# Side-chain changes in a minibinder against ApaG

The target was protein ApaG from Chromatiales.

Target sequence: MSFLNDFFCNAPNDPRAEAIEVIPRAVYVPQHSDPDSNRFAFGYEIRIINHGEQTVQLMNRHWRIDMGNGCIQEVRGDGVVGEQPKIAPESEHRYQSGAVIESPAGRMWGDYGFIDEQGDSFKVCIPIFHLVAPSDYRPLH

Starting binder sequence: SPVDLKKLKAVMKEFQGYIDNAILFYKENGFTIDESKIFTSMKIDKDVIATLRARMLFHNPKTGQEEYVTLYKPRKVN

Predicted complex (target, then binder):
């Protein structure tokens, strides 16, 4: 599946990135959604696990969001939820955030910028994950 | 192939709706934006596909966070 990740992630290949595992998980949030207005809200959790031998620090993020209607949204910012966490060997960082898309189905992918113990930058891909509202939604014909 | 001006106007109006929705979402989450600094552009290619883009900078005055947001959507306009 690394071939498909290359299509969705433009971060340069880096051996340091191979030690960092990123695991997204999303859930639909009906109380923040309004399907009649094409607003479909999702919460997501990102787990970032350092399998390497050095502490790394997450510095910034770059998200791409397929809104499900042909519109793409890109978001760039420093840190995650107000933090630039340092992740020690064999440790993980978890955070939660949200997204709103304009269709019952969309997807997210992107990358994180990290620095190693020498302060050198590298990027880690965020694997694509899907934002899908519950199956009881039925499009009109 | 000539550009269908009615389709182009409809696409531009639809795209303004996406901008308005993004602004609403970020304001609901405590961000502000200087709407006079929103940059928009459009390019129509050889296949008569219009790609509209908007670039926005959102600022959270409580946390100091900034988010650089770009929207784009290609649409056929023939």
């Amino acid at each position: 599946m690394s071939f498909l990740n290359d299509f969705f992630c433009n971060a340069p290949n880096d051996p340091r990135a191979e030690a960092i595992e990123v695991i997204p998980r999303a859930v639909y949030v009906p109380q923040h959604s309004d399907p009649d207005s094409n607003r479909f809200a999702f919460g997501y959790e990102i787990r970032i696990i350092n399998h390497g031998e050095q502490t790394v620090q997450l510095m910034n993020r770059h998200w791409r969001i397929d809104m499900g209607n042909g519109c793409i949204q890109e978001v760039r910012g420093d840190g995650v939820v107000g933090e630039q966490p340092k992740i020690a060997p064999e440790s993980e960082h978890r955070y939660q955030s949200g997204a709103v898309i304009e269709s019952p189905a969309g997807r997210m992918w992107g990358d994180y910028g990290f620095i190693d113990e020498q302060g050198d930058s590298f990027k880690v891909c965020i694997p694509i994950f899907h934002l899908v509202a519950p199956s009881d939604y039925r499009p009109l014909h | 192939s000539p550009v269908d001006l009615k389709k182009l106007k409809a696409v531009m109006k639809e795209f303004q709706g996406y901008i308005d929705n993004a602004i609403l979402f970020y304001k609901e989450n405590g961000f502000t934006i200087d709407e006079s600094k929103i940059f928009t552009s459009m390019k129509i290619d050889k296949d008569v596909i219009a790609t509209l883009r908007a670039r926005m900078l959102f600022h959270n005055p409580k946390t100091g966070q900034e988010e650089y947001v770009t929207l784009y959507k290609p649409r056929k306009v023939n």

All structures and binding effects described here were predicted by computation; none was measured experimentally.

## Trial 1: Y72V

The binder's Y72, on its third strand, made a backbone hydrogen bond to target I72 and rested against I72 and E74. With valine in its place, predicted affinity fell sharply. The variant could not be placed reliably on the target. A small, wholly nonpolar side chain may have been a poor neighbor for the charged E74.

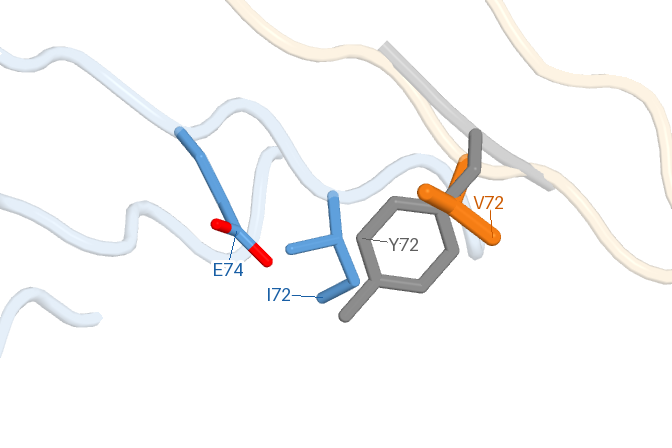
Y72V laid onto the earlier pose, with the old side chain gray, the new one orange and target I72 and E74 blue. In every panel, a dashed line is a polar contact in that particular model; the discussion ignores those that don't recur across predictions.

## Trial 2: Y68E

Binder Y68 paired with target R76 through the backbone. Glutamate left predicted binding about the same and was not retained. It preserved the pairing and added a salt bridge to R76, whose benefit may have been offset by the cost of drawing both charges away from water.

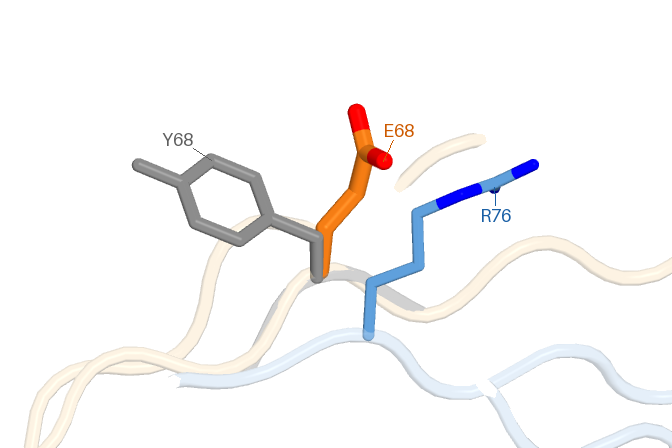
Y68E beside target R76.

## Trial 3: K73P

Binder K73 hydrogen-bonded to the backbone of target N69 and lay against G70 and C71. The proline variant was predicted to bind far worse, and its position on the target was uncertain. Proline restricts the backbone and lacks an amide hydrogen, so it probably distorted the strand.

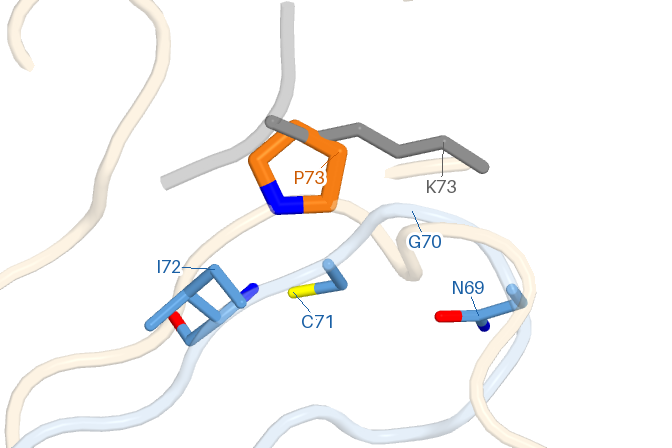
K73P superimposed on the earlier pose, with target N69, G70, C71 and I72.

## Trial 4: N21Y + Q65H

N21, on the binder's first helix, hydrogen-bonded to target E102, while binder Q65 grazed target V81 and G82. The pair of changes was computed to be highly unfavorable, and no dependable model of the complex emerged. Tyrosine may have crowded E102, but its effect could not be separated from that of histidine.

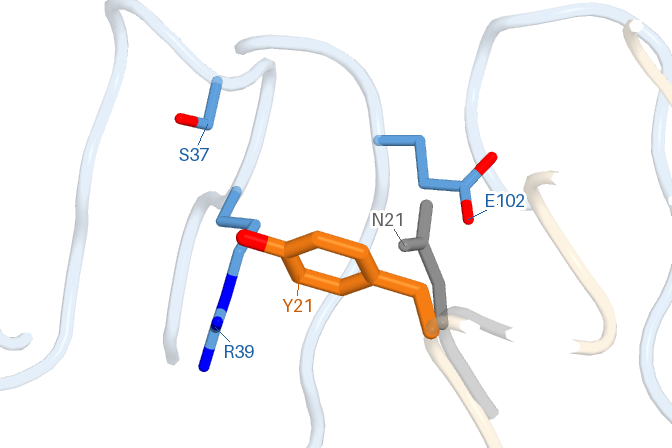
N21Y laid onto the earlier pose, near target S37, R39 and E102.

## Trial 5: Y72W

A larger aromatic ring replaced the binder tyrosine that touched target I72 and E74. Predicted affinity hardly moved, and tyrosine stayed. Tryptophan preserved the backbone bond and packing with I72 and hydrogen-bonded to E74. Like tyrosine, it carries a polar group, which may explain why it was tolerated where valine was not.

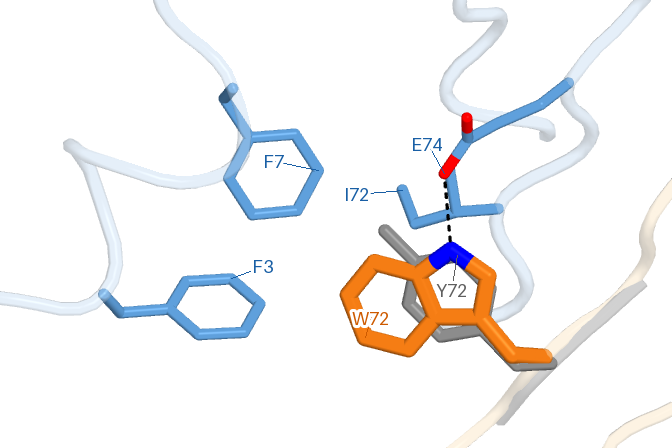
Y72W among target F3, F7, I72 and E74.

## Trial 6: Q65N

Binder Q65 made only glancing contact with target V81 and G82. Shortening it to asparagine was computed to be roughly neutral, and the change was set aside. The new side chain just reached G82, suggesting that little depended on this fringe contact.

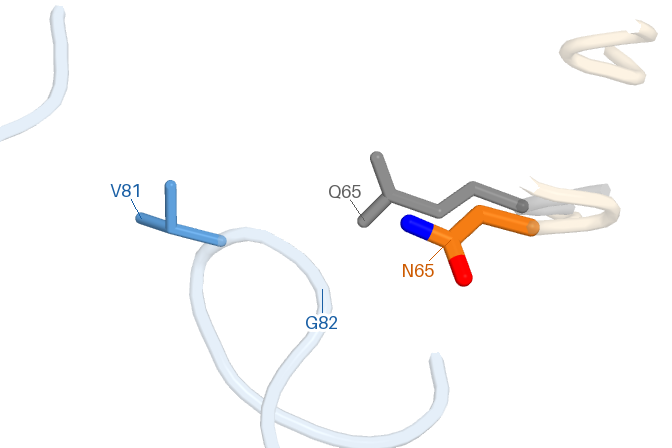
Q65N near target V81 and G82.

## Trial 7: Y72I

Isoleucine replaced the binder's Y72 ring alongside target I72 and E74. This change was expected to reduce affinity greatly. No bound arrangement could be assigned with confidence, but the parallel with valine suggested that branching near the backbone, or a lack of polarity, was responsible.

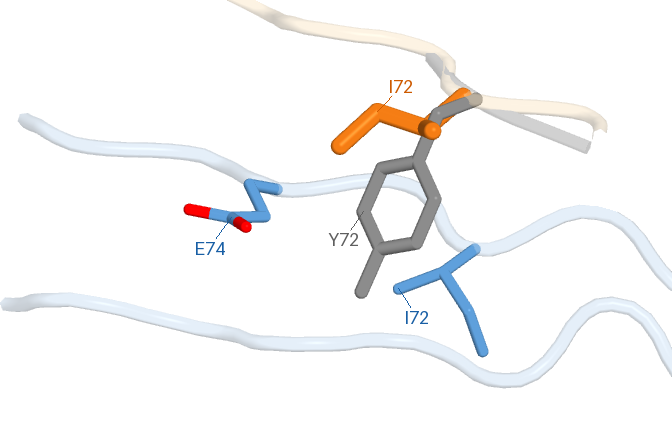
Y72I with target I72 and E74.

## Trial 8: Y72M

Methionine, flexible and unbranched, took the place of the same tyrosine against target I72 and E74. Predicted binding was far weaker, again without a trustworthy bound structure. Branching alone therefore could not explain the losses here; a nonpolar, nonaromatic side chain beside E74 seemed the likelier common cause.

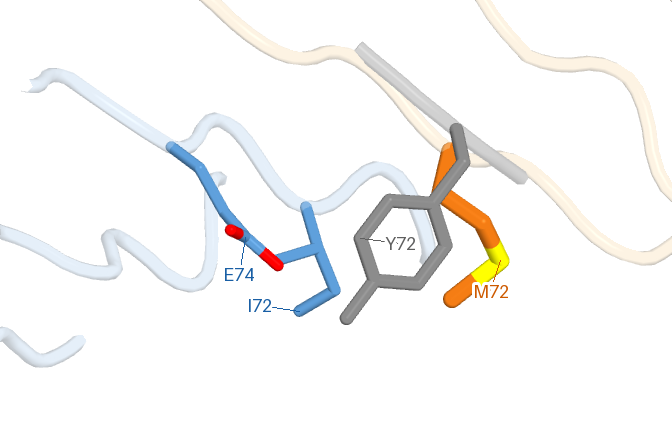
Y72M overlaid on the earlier pose, with target I72 and E74.

## Trial 9: E67D

Binder E67 formed a salt bridge with target R61 and touched V75. With the shorter aspartate, predicted affinity rose, and this variant became the working design. Both interactions survived, while on the binder's helix L24 gained contact with target R39, and F25 with target G98 and A99. The shorter reach to R61 may have let the whole binder settle more closely.

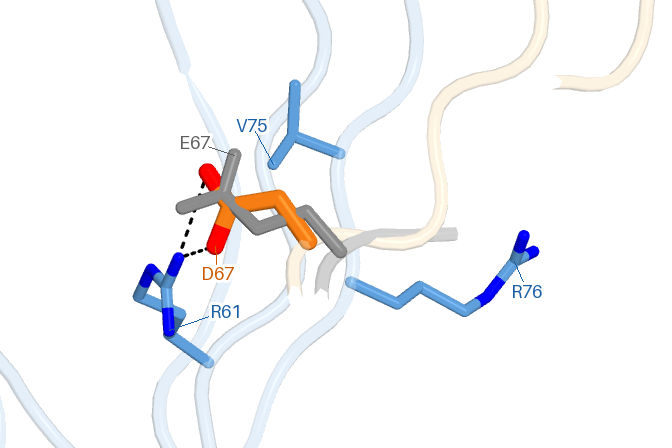
E67D with target R61, V75 and R76.

## Trial 10: F25D

The binder's F25 ring covered target G98, A99 and V100. Aspartate was computed to be strongly unfavorable, leaving the binding mode unresolved. It probably both removed hydrophobic packing and brought a charge to a nonpolar patch.

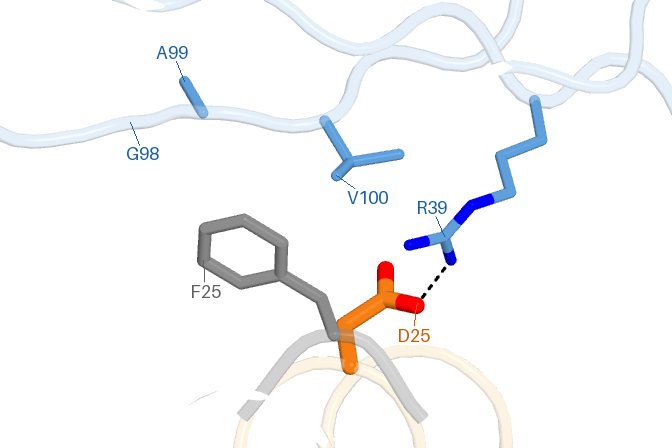
F25D facing target R39, G98, A99 and V100.

## Trial 11: Y72S

Serine reduced binder Y72, still lying against target I72 and E74, to a small hydroxyl-bearing residue. The variant was predicted to bind about as well as the working design and was not adopted. The backbone bond to I72 remained, although the ring's packing disappeared and binder L24 lost touch with target R39. With D67 in the binder, at least, the ring seemed dispensable, and polarity may have mattered more than size.

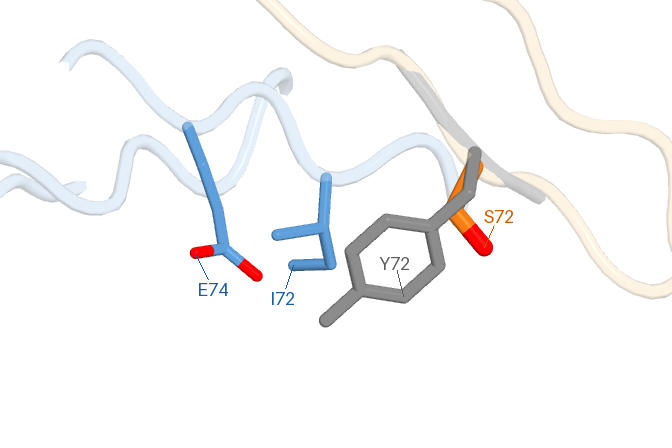
Y72S beside target I72 and E74.

## Trial 12: E66N + V69Q

Binder E66 skimmed target R76, G77 and D78, and binder V69 sat against target Q73 and V75. Together, the changes were expected to reduce affinity substantially. Yet N66 kept the same faint contacts, and Q69 retained its packing and added a hydrogen bond to Q73. Binder L24 parted from target R39, but that had also happened in the neutral trial 11. The contacts did not explain the result, and neither change could be blamed alone.

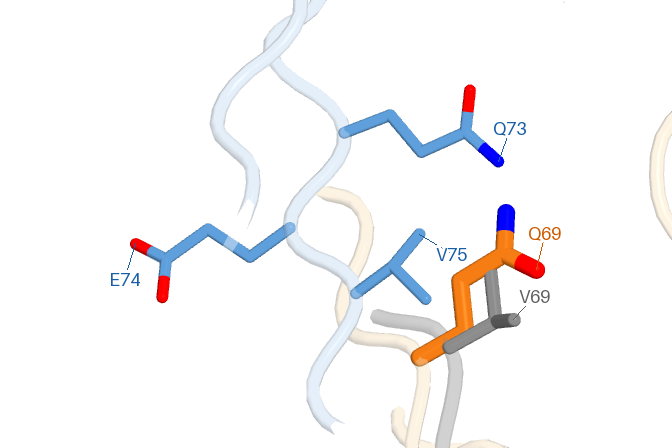
V69Q with target Q73, E74 and V75.

## Trial 13: Y68E + Y72T

Binder Y68 paired with and leaned against target R76; binder Y72 paired with target I72 and touched I72 and E74. With both rings replaced, predicted binding was stronger, and both changes entered the working design. The backbone bonds persisted, E68 formed a salt bridge with R76, and T72 gave up the ring's packing.

Threonine resembles valine in shape but has a hydroxyl, consistent with a preference for a polar group here. It was never tested alone, however, and Y68E had been neutral in an earlier design, so the gain could be assigned only to the pair.

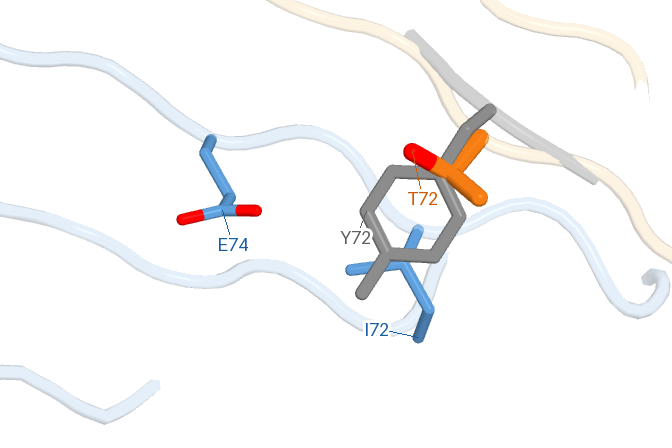
Y72T next to target I72 and E74.

## Trial 14: E66R

Arginine reversed the charge of binder E66, at the margin of target R76, G77 and D78. Predicted affinity was essentially unchanged, and glutamate stayed. Arginine made similarly slight contacts, while binder Q65 gained a hydrogen bond to the backbone of target V81. Position 66 was probably too peripheral for its charge to matter, which hinted, without proof, that V69Q caused the loss in trial 12.

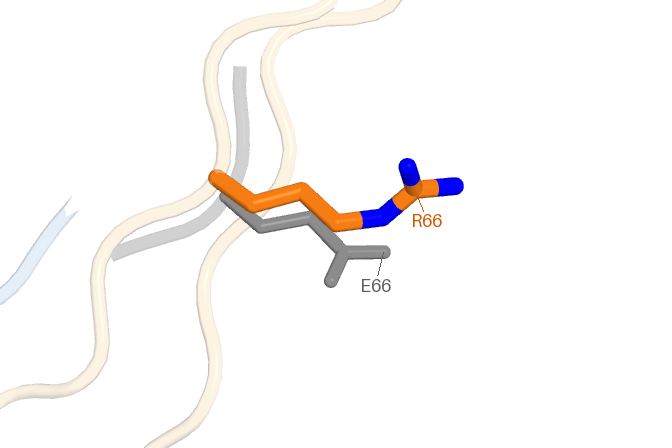
E66R, with no target residue near enough to be drawn.

## Trial 15: K73L

Leucine replaced the binder lysine that bonded to the backbone of target N69 and touched G70 and C71. The change was expected to enhance affinity and joined the working design. L73 packed against C71, and binder R75 now supplied a hydrogen bond to the N69 backbone, although binder E68 lost its salt bridge to target R76. Leucine may have offered cysteine a better nonpolar partner while R75 took over the polar role.

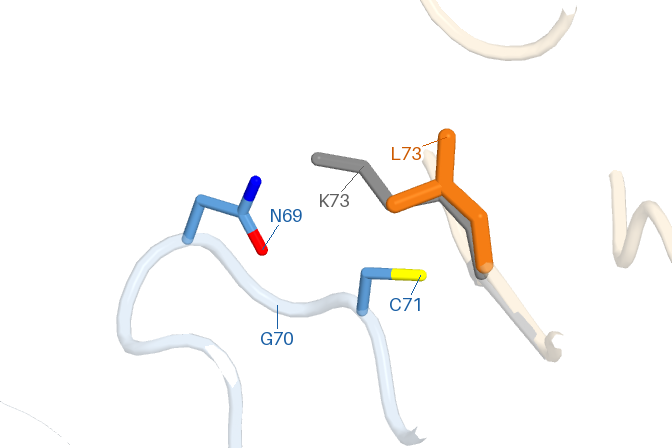
K73L with target N69, G70 and C71.

## Trial 16: N21S

Binder N21 hydrogen-bonded to target E102. Serine made no appreciable difference to predicted binding and was not carried forward. It also bonded to E102, suggesting that either small hydrogen-bond donor could serve.

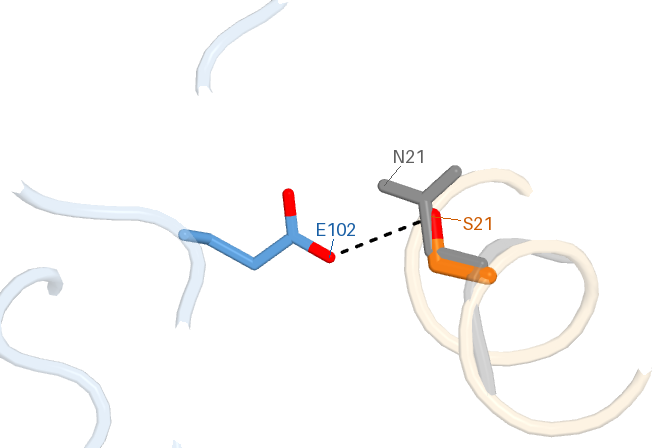
N21S beside target E102.

## Trial 17: T70I

Binder T70 paired with target E74 through the backbone. Predicted affinity held about level with isoleucine, and threonine was kept. The pairing persisted, so this position probably contributed mainly through its main chain.

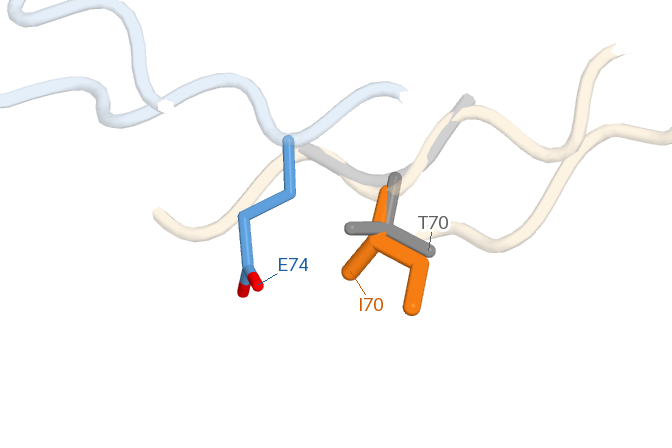
T70I beside target E74.

## What the predictions favored

The best design carried E67D + Y68E + Y72T + K73L. It was predicted to bind far better than the starting design, and its interface was modelled with confidence.

Final binder sequence: SPVDLKKLKAVMKEFQGYIDNAILFYKENGFTIDESKIFTSMKIDKDVIATLRARMLFHNPKTGQEDEVTLTLPRKVN

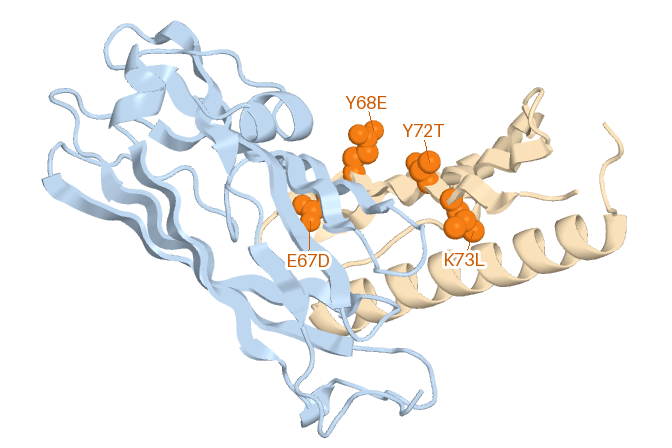
The final complex, with ApaG pale blue, the binder pale orange and side chains that differ from the start as orange spheres.

The predictions favored a binder strand paired with a target strand, with binder positions 68, 70 and 72 making backbone bonds to target R76, E74 and I72, respectively. Position 68 accepted tyrosine or glutamate, and position 70 threonine or isoleucine. Position 72 accepted large or small side chains capable of hydrogen bonding, though the small ones were tested only after E67D.

The intervening binder positions supplied side-chain contacts: a short acid at 67 for target R61, valine at 69 against target Q73 and V75, and leucines at 71 and 73 against target C71. On the binder's helix, the models favored a hydrophobic ring at 25 over target G98 to V100 and a small donor at 21 for target E102. Binder Y18, E28, L71 and R75 also made contacts but were never varied.

The predictions argued against valine, isoleucine or methionine at binder position 72, proline at 73 and aspartate at 25, as well as the pairs N21Y + Q65H and E66N + V69Q. An added salt bridge or hydrogen bond was not in itself enough to raise predicted affinity.